User: I have a nanobody designed against CsgH, a curli-like amyloid fiber formation chaperone from Rhodobacterales. How does it sit?

Target: MRRLLSTLGLACTVLMSAGTSTATAQSAAAEISIIPTAQGVEIEGRVIGLDEGEVQAALTIVKSDSGGTSNLTQSRAIGIHRGERHVIGKTTLSIQPGGKLSVELSVTRDGAEIATAVSTFGP

Starting nanobody: EVQLQASGGGLVQAGGSLRLSCAASRSDFSLKPYGWYRQAPGKQRELVASIFISGHTVYPDSVKGRFAISRDNAENTVYLQMNSLKPEDTAVYYCNTQDGNGKDFWGQGTQVTVSS

A model of the two together, with the target as the first chain:
Amino acid sequence: MRRLLSTLGLACTVLMSAGTSTATAQSAAAEISIIPTAQGVEIEGRVIGLDEGEVQAALTIVKSDSGGTSNLTQSRAIGIHRGERHVIGKTTLSIQPGGKLSVELSVTRDGAEIATAVSTFGP
Amino acid sequence: EVQLQASGGGLVQAGGSLRLSCAASRSDFSLKPYGWYRQAPGKQRELVASIFISGHTVYPDSVKGRFAISRDNAENTVYLQMNSLKPEDTAVYYCNTQDGNGKDFWGQGTQVTVSS
């Protein structure tokens, strides 16, 4: 009489429990720099290609200060290549003391966000 | 050209709530940021909520904690939930987006009136 279940079950459990951690390659990275100037800030959005493809990149800036609220959106379709840096927008804004900024760089492909950066400046 | 239709305004008692809706007519809805602005008589139009493509939200201090912007990409619609309404929230409310060159597009306004 054969003891099929005891030995086979152990071998199957060990094989079925082998987990793998896979490194998922991101297609892009997003960077924002906000550099103070004498009269405000300089903002630059960059997409770093980590693979090949076409993406949509959008840089959106919301500024709020004593002079009011400003929006600025800059976007374009770009072809990314591994190791390339793509400037999406470079903008100088004046900002009154106590003013705030919120900045987003969003990289999308096929309607899905594949990379994002959000940065804030001010109180 | 983007077409935006705002609705949901009305008369409400102080402390009450309203929800505004803004339907957009473009298939590229999910690739755009959206905002809500308001304008009271004799005042400049002011931003009261912004939502980024990522879903990150921005509010001025005057409404933070009371207003919530959201988006439904499947329905091409932006919402503004307004809670704990005050008489100073009385204004015409407009939804807004920008194209990739930063040109503003405005919906028709919807009146919100908060009575004390």

Reply: All structures and binding effects here are computational predictions, not laboratory measurements. Numbering runs sequentially along each chain, without an antibody scheme.

The nanobody lies across the target's strands. CDR1 touches target Thr60, Thr73 and Thr108, CDR2 covers the area around Val62, Glu104 and Val118, and CDR3 hydrogen-bonds along Asn71 to Ser75. Every substitution is in the nanobody, and each step is compared with the template, the best design so far.

User: What happens with proline 33 to leucine plus valine 58 to isoleucine?

Reply: Pro33 in CDR1 rests on target Thr60 and Thr73, and Val58 in CDR2 on Val62 and Ser102. The pair is predicted to bind better and becomes the template. Leu33 meets target Thr60, Val62 and Asn71, while Ile58 keeps the same partners. Fuller nonpolar coverage of Val62 may help, though neither substitution can be credited alone.

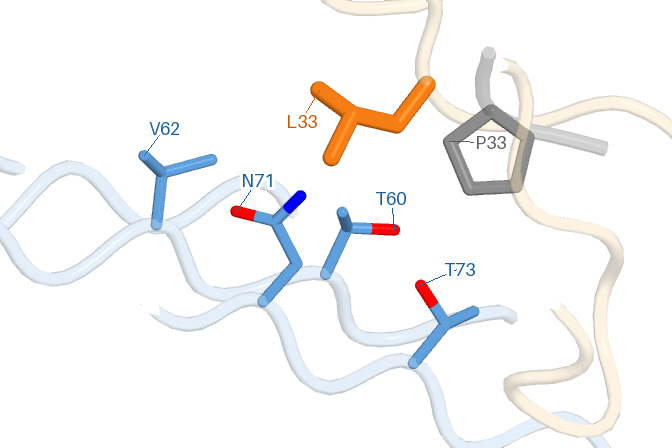
Proline 33 to leucine, with the old side chain gray, the new one orange, and target Thr60, Val62, Asn71 and Thr73 blue. Only one of the repeated predictions is pictured each time, with dashes for its possible hydrogen bonds; some don't hold up in repeat predictions, and the text doesn't count them.

User: And phenylalanine 52 to histidine?

Reply: Phe52 in CDR2 packs against target Thr60, Val62, Ser102, Val103 and Glu104. The variant is expected to be a much weaker binder, with no reliable placement. A smaller, polar ring probably covers this patch poorly.

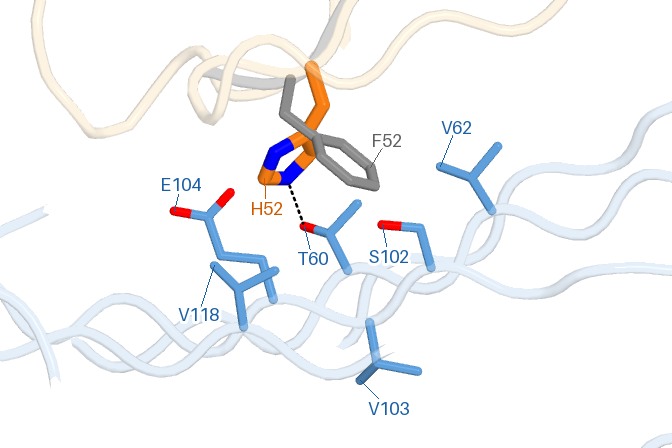
Phenylalanine 52 to histidine, near target Thr60, Val62 and Glu104.

User: Isoleucine 53 to leucine?

Reply: The backbone of Ile53 in CDR2 hydrogen-bonds to target Glu104. Leucine is predicted to stabilize the complex and is kept. It only grazes target Glu104, Ser106 and Glu113, so the contacts don't explain the gain.

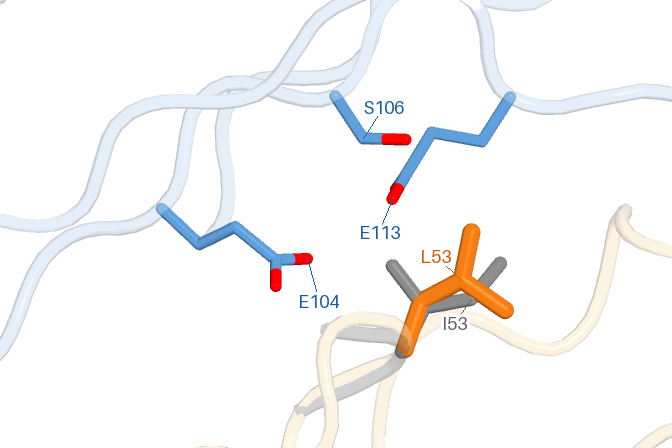
Isoleucine 53 to leucine, beside target Glu104, Ser106 and Glu113.

User: What about phenylalanine 29 to serine with leucine 33 to arginine?

Reply: In CDR1, Phe29 touches the target's loop residue Gly111, and Leu33 lies on Thr60, Val62 and Asn71. Together the substitutions are predicted to destabilize the complex greatly, leaving no dependable pose. Burying a charge against Val62 could be costly, but so could losing the ring.

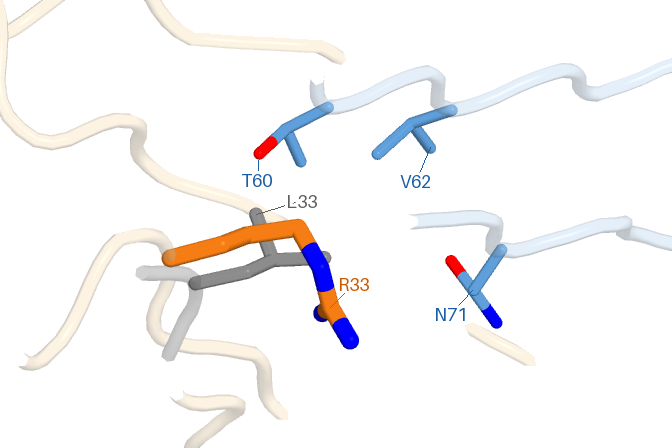
Leucine 33 to arginine, near target Thr60, Val62 and Asn71.

User: Glutamine 98 to asparagine?

Reply: Gln98 in CDR3 packs against target Asn71 and Thr73, hydrogen-bonding to the latter's side chain and backbone. Asparagine is predicted to bind worse. It retains only the side-chain bond to Thr73, and nanobody Tyr37 loses its bond to Asn71. The shorter amide probably lacks reach.

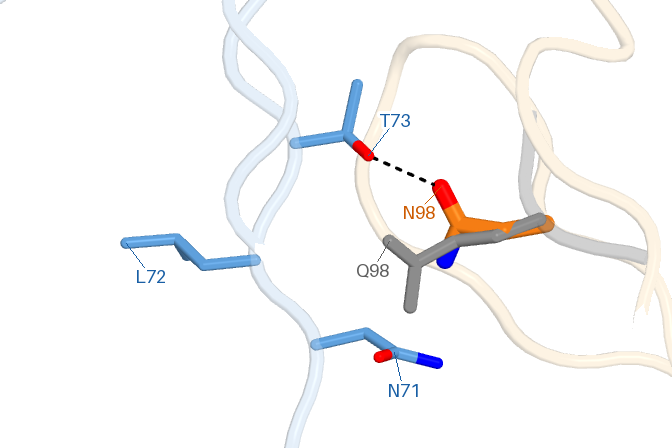
Glutamine 98 to asparagine, by target Asn71, Leu72 and Thr73.

User: How does histidine 56 to tyrosine fare?

Reply: His56 in CDR2 leans on target Val118. The tyrosine version is expected to be a stronger binder and becomes the template. The partner is unchanged, but the larger ring may cover it better.

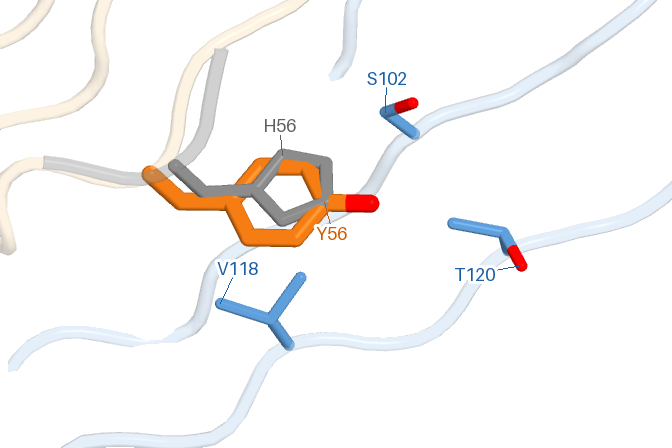
Histidine 56 to tyrosine, near target Ser102, Val118 and Thr120.

User: Phenylalanine 52 to tyrosine?

Reply: Phe52 still fills the patch between target Val62 and Glu104. Tyrosine is predicted to bind far worse, and no convincing pose emerges. The site may lack room or a partner for the added hydroxyl.

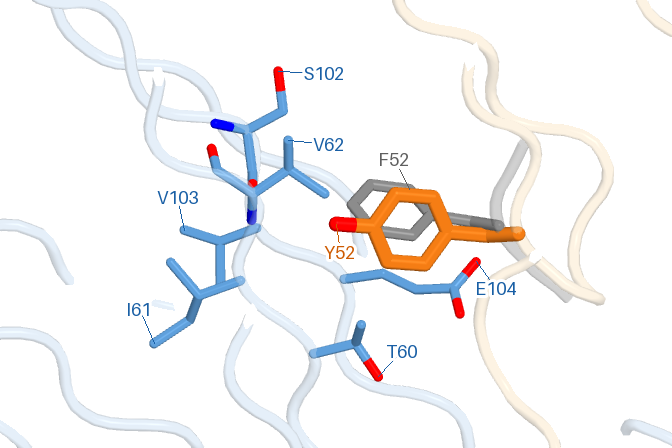
Phenylalanine 52 to tyrosine, overlaid on the earlier design's pose, near target Thr60, Val62 and Glu104.

User: Lysine 32 to proline?

Reply: Lys32 in CDR1 contacts target Ala58 and Thr73. Proline is predicted to stabilize the complex, so it joins the template. It touches only Thr73, and nanobody Phe29 leaves Gly111. With contacts lost, the benefit may come from a stiffer loop.

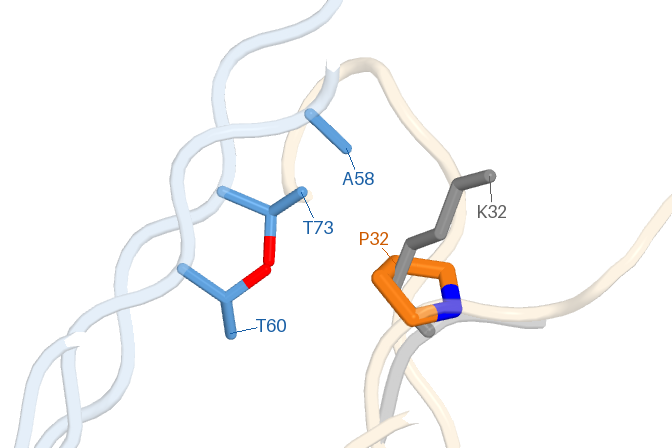
Lysine 32 to proline, beside target Ala58, Thr60 and Thr73.

User: What does serine 54 to threonine do?

Reply: Ser54 in CDR2 hydrogen-bonds to target Glu104 through both backbone and hydroxyl. Threonine is expected to give a far weaker binder, with no trustworthy pose. Since the hydroxyl remains, crowding by the extra methyl is a plausible cause.

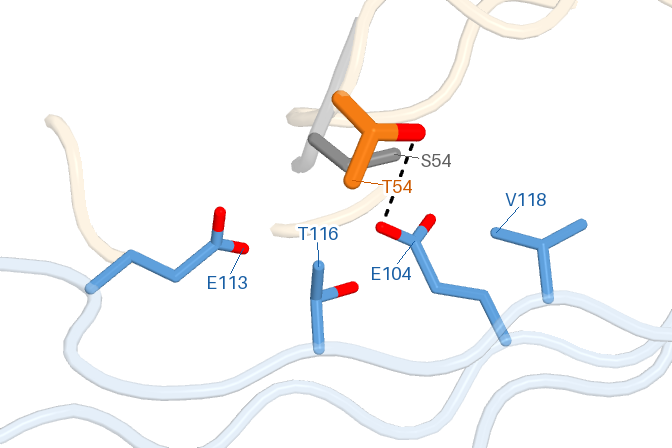
Serine 54 to threonine, near target Glu104, Thr116 and Val118.

User: Tyrosine 56 to histidine, together with glycine 100 to alanine?

Reply: Tyr56 covers target Val118, and Gly100 in CDR3 bonds through its backbone to Ser75. This combination is predicted to bind worse. His56 still touches Val118, while Ala100 keeps a bond to Ser75 but loses the backbone-to-backbone pairing. The earlier comparison at 56 suggests histidine contributes; alanine's share is unclear.

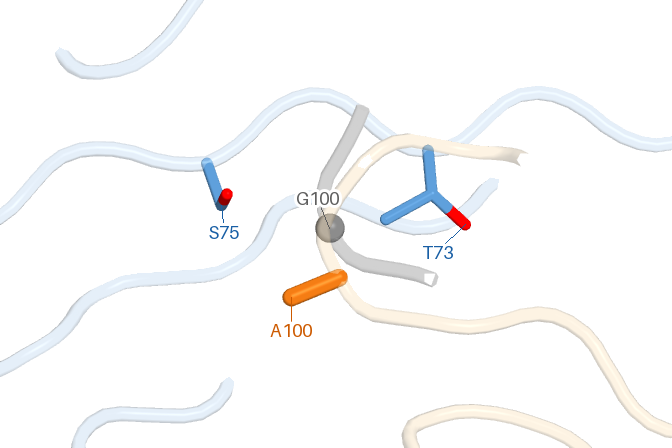
Glycine 100 to alanine, by target Thr73 and Ser75.

User: And tyrosine 56 to alanine?

Reply: This removes the ring lying on target Val118, and is predicted to destabilize the complex substantially. Ala56 still reaches Val118, but a methyl presumably buries much less surface.

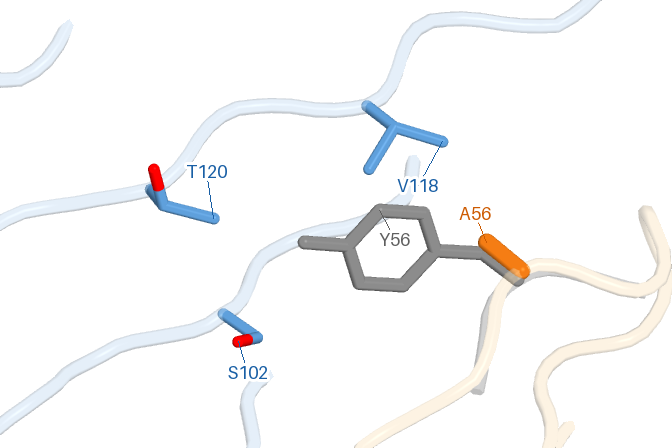
Tyrosine 56 to alanine, near target Ser102, Val118 and Thr120.

User: Serine 54 to aspartate?

Reply: The serine's hydroxyl bonds to target Glu104. With aspartate, the nanobody is predicted to bind much worse and cannot be placed reliably. Repulsion from Glu104 probably compounds the added bulk.

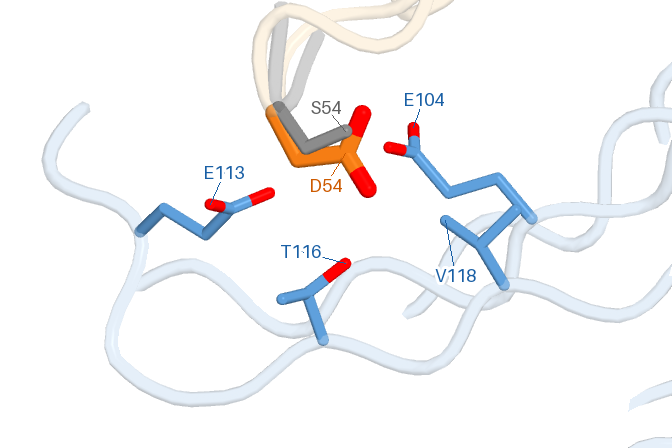
Serine 54 to aspartate, overlaid on the earlier design's pose, near target Glu104 and Glu113.

User: Serine 54 to methionine?

Reply: The same bond to target Glu104 is involved. A much weaker binder is expected, again without a credible pose. Methionine has no hydroxyl and is probably too long.

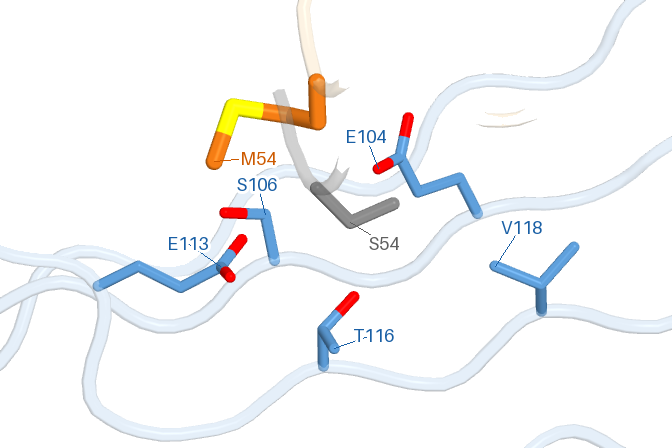
Serine 54 to methionine, near target Glu104, Glu113 and Thr116.

User: What about serine 30 to arginine plus glycine 100 to lysine?

Reply: Ser30 in CDR1 just brushes target Gly111, and Gly100 pairs with the Ser75 backbone. Predicted binding is about the same, and the template stays. Arg30 bonds to the Gly111 backbone, while the new lysine loses the pairing but retains a bond to Ser75.

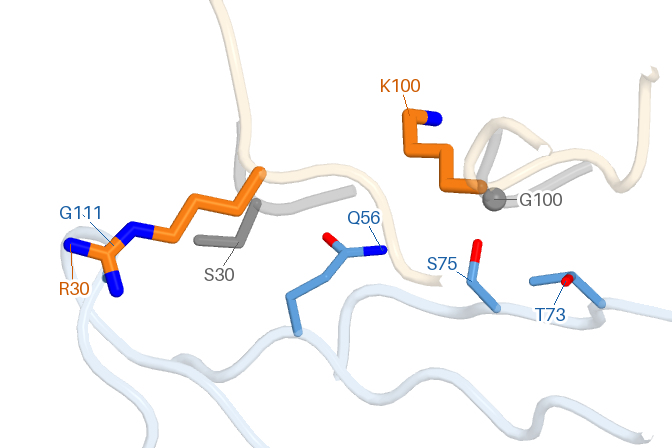
Serine 30 to arginine and glycine 100 to lysine, with target Ser75 and Gly111.

User: Isoleucine 58 to alanine?

Reply: Ile58 packs on target Val62 and Ser102. Alanine is predicted to destabilize the complex severely, and the pose becomes uncertain. It likely leaves a gap over Val62.

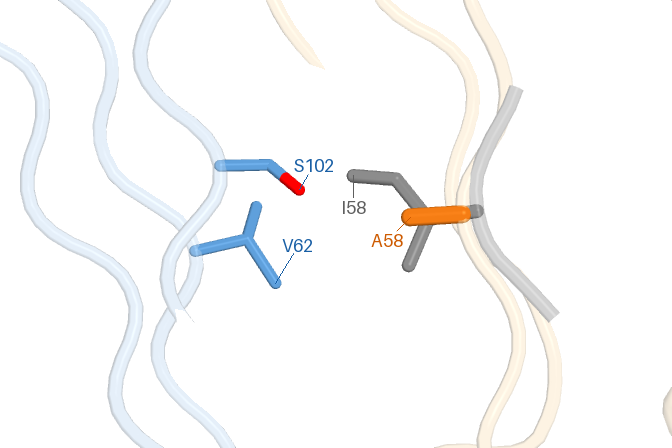
Isoleucine 58 to alanine, beside target Val62 and Ser102.

User: Glycine 100 to lysine alone?

Reply: Gly100 has its backbone pairing with target Ser75. Lysine is predicted to bind about equally well and isn't kept. The pairing goes, another bond to Ser75 remains, and nanobody Asp61 gains a salt bridge to the target's own Lys100. There seems to be room for a long side chain here.

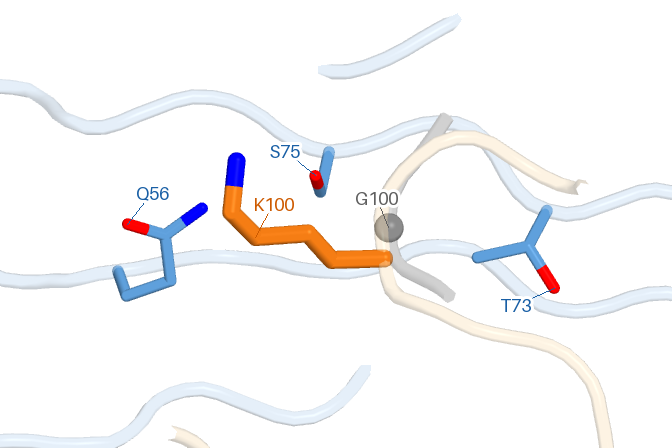
Glycine 100 to lysine, near target Gln56, Thr73 and Ser75.

User: Phenylalanine 52 to arginine?

Reply: The ring sits against target Val62, Glu104 and their neighbors. Arginine is expected to make a far weaker binder, with no reliable pose. Despite the nearby acid, the site appears to need a nonpolar ring.

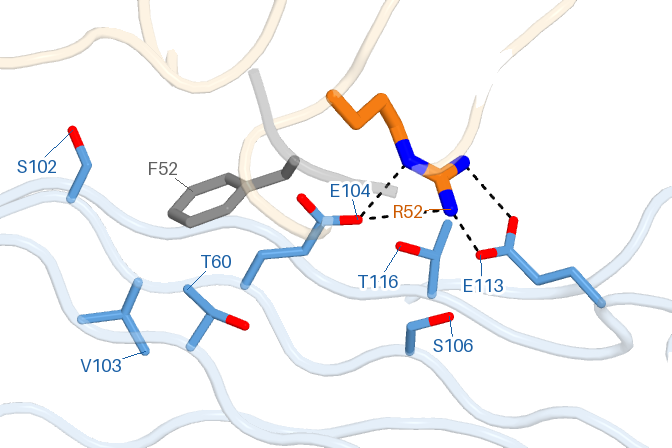
Phenylalanine 52 to arginine, near target Thr60, Glu104 and Glu113.

User: Serine 30 to arginine alone?

Reply: Ser30 hardly contacts target Gly111. The variant is predicted to bind worse, although Arg30 packs against Gly111 and bonds to its backbone. The contacts explain neither this loss nor its absence alongside the lysine substitution.

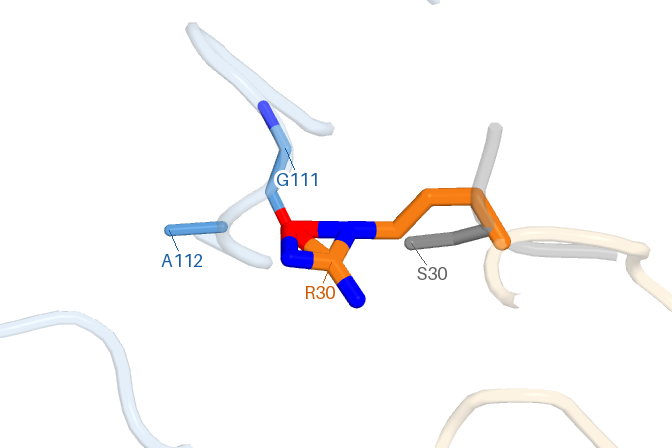
Serine 30 to arginine, by target Gly111 and Ala112.

User: Leucine 33 to phenylalanine?

Reply: Leu33 touches target Thr60, Val62 and Asn71. Phenylalanine is predicted to bind much worse. It loses Val62, and CDR3 loses hydrogen bonds to Asn71 and Ser75, suggesting that the bulky ring disturbs the neighboring fit.

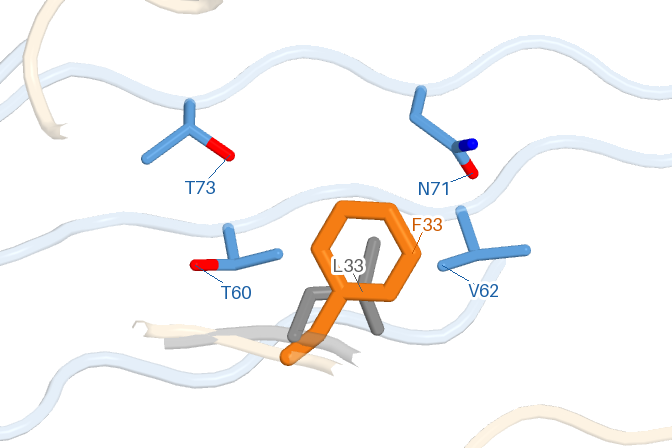
Leucine 33 to phenylalanine, near target Thr60, Val62 and Asn71.

User: Which design is best overall?

Reply: The template carrying Pro32, Leu33, Leu53, Tyr56 and Ile58 is expected to be a much stronger binder than the start, with a confidently modelled interface.

Final nanobody: EVQLQASGGGLVQAGGSLRLSCAASRSDFSLPLYGWYRQAPGKQRELVASIFLSGYTIYPDSVKGRFAISRDNAENTVYLQMNSLKPEDTAVYYCNTQDGNGKDFWGQGTQVTVSS

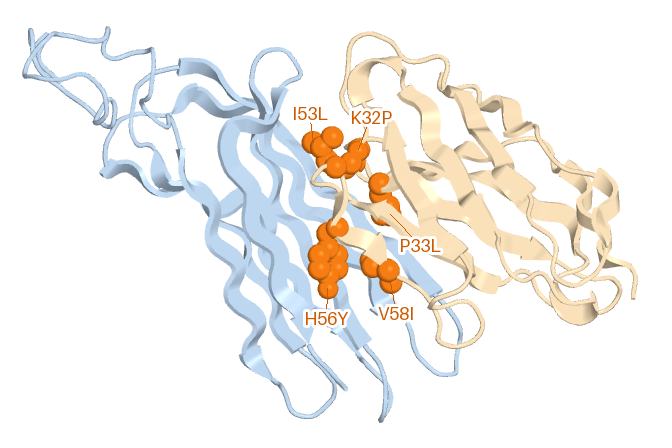
The final complex, with the target pale blue, the nanobody pale orange and side chains differing from the start as orange spheres.

User: So what does this target want from a binder?

Reply: The predictions favor closely fitted nonpolar side chains around target Val62: nanobody Leu33, Phe52 and Ile58. They also favor a large ring at 56 over target Val118, a small serine at 54 bonding to Glu104, and a glutamine at 98 reaching Asn71 and Thr73. Proline at 32 and leucine at 53 help for less evident reasons, and 100 tolerates lysine.

They disfavor polar or charged replacements at 52, larger residues at 54, phenylalanine at 33, shorter side chains at 56, 58 or 98, and arginine alone at 30.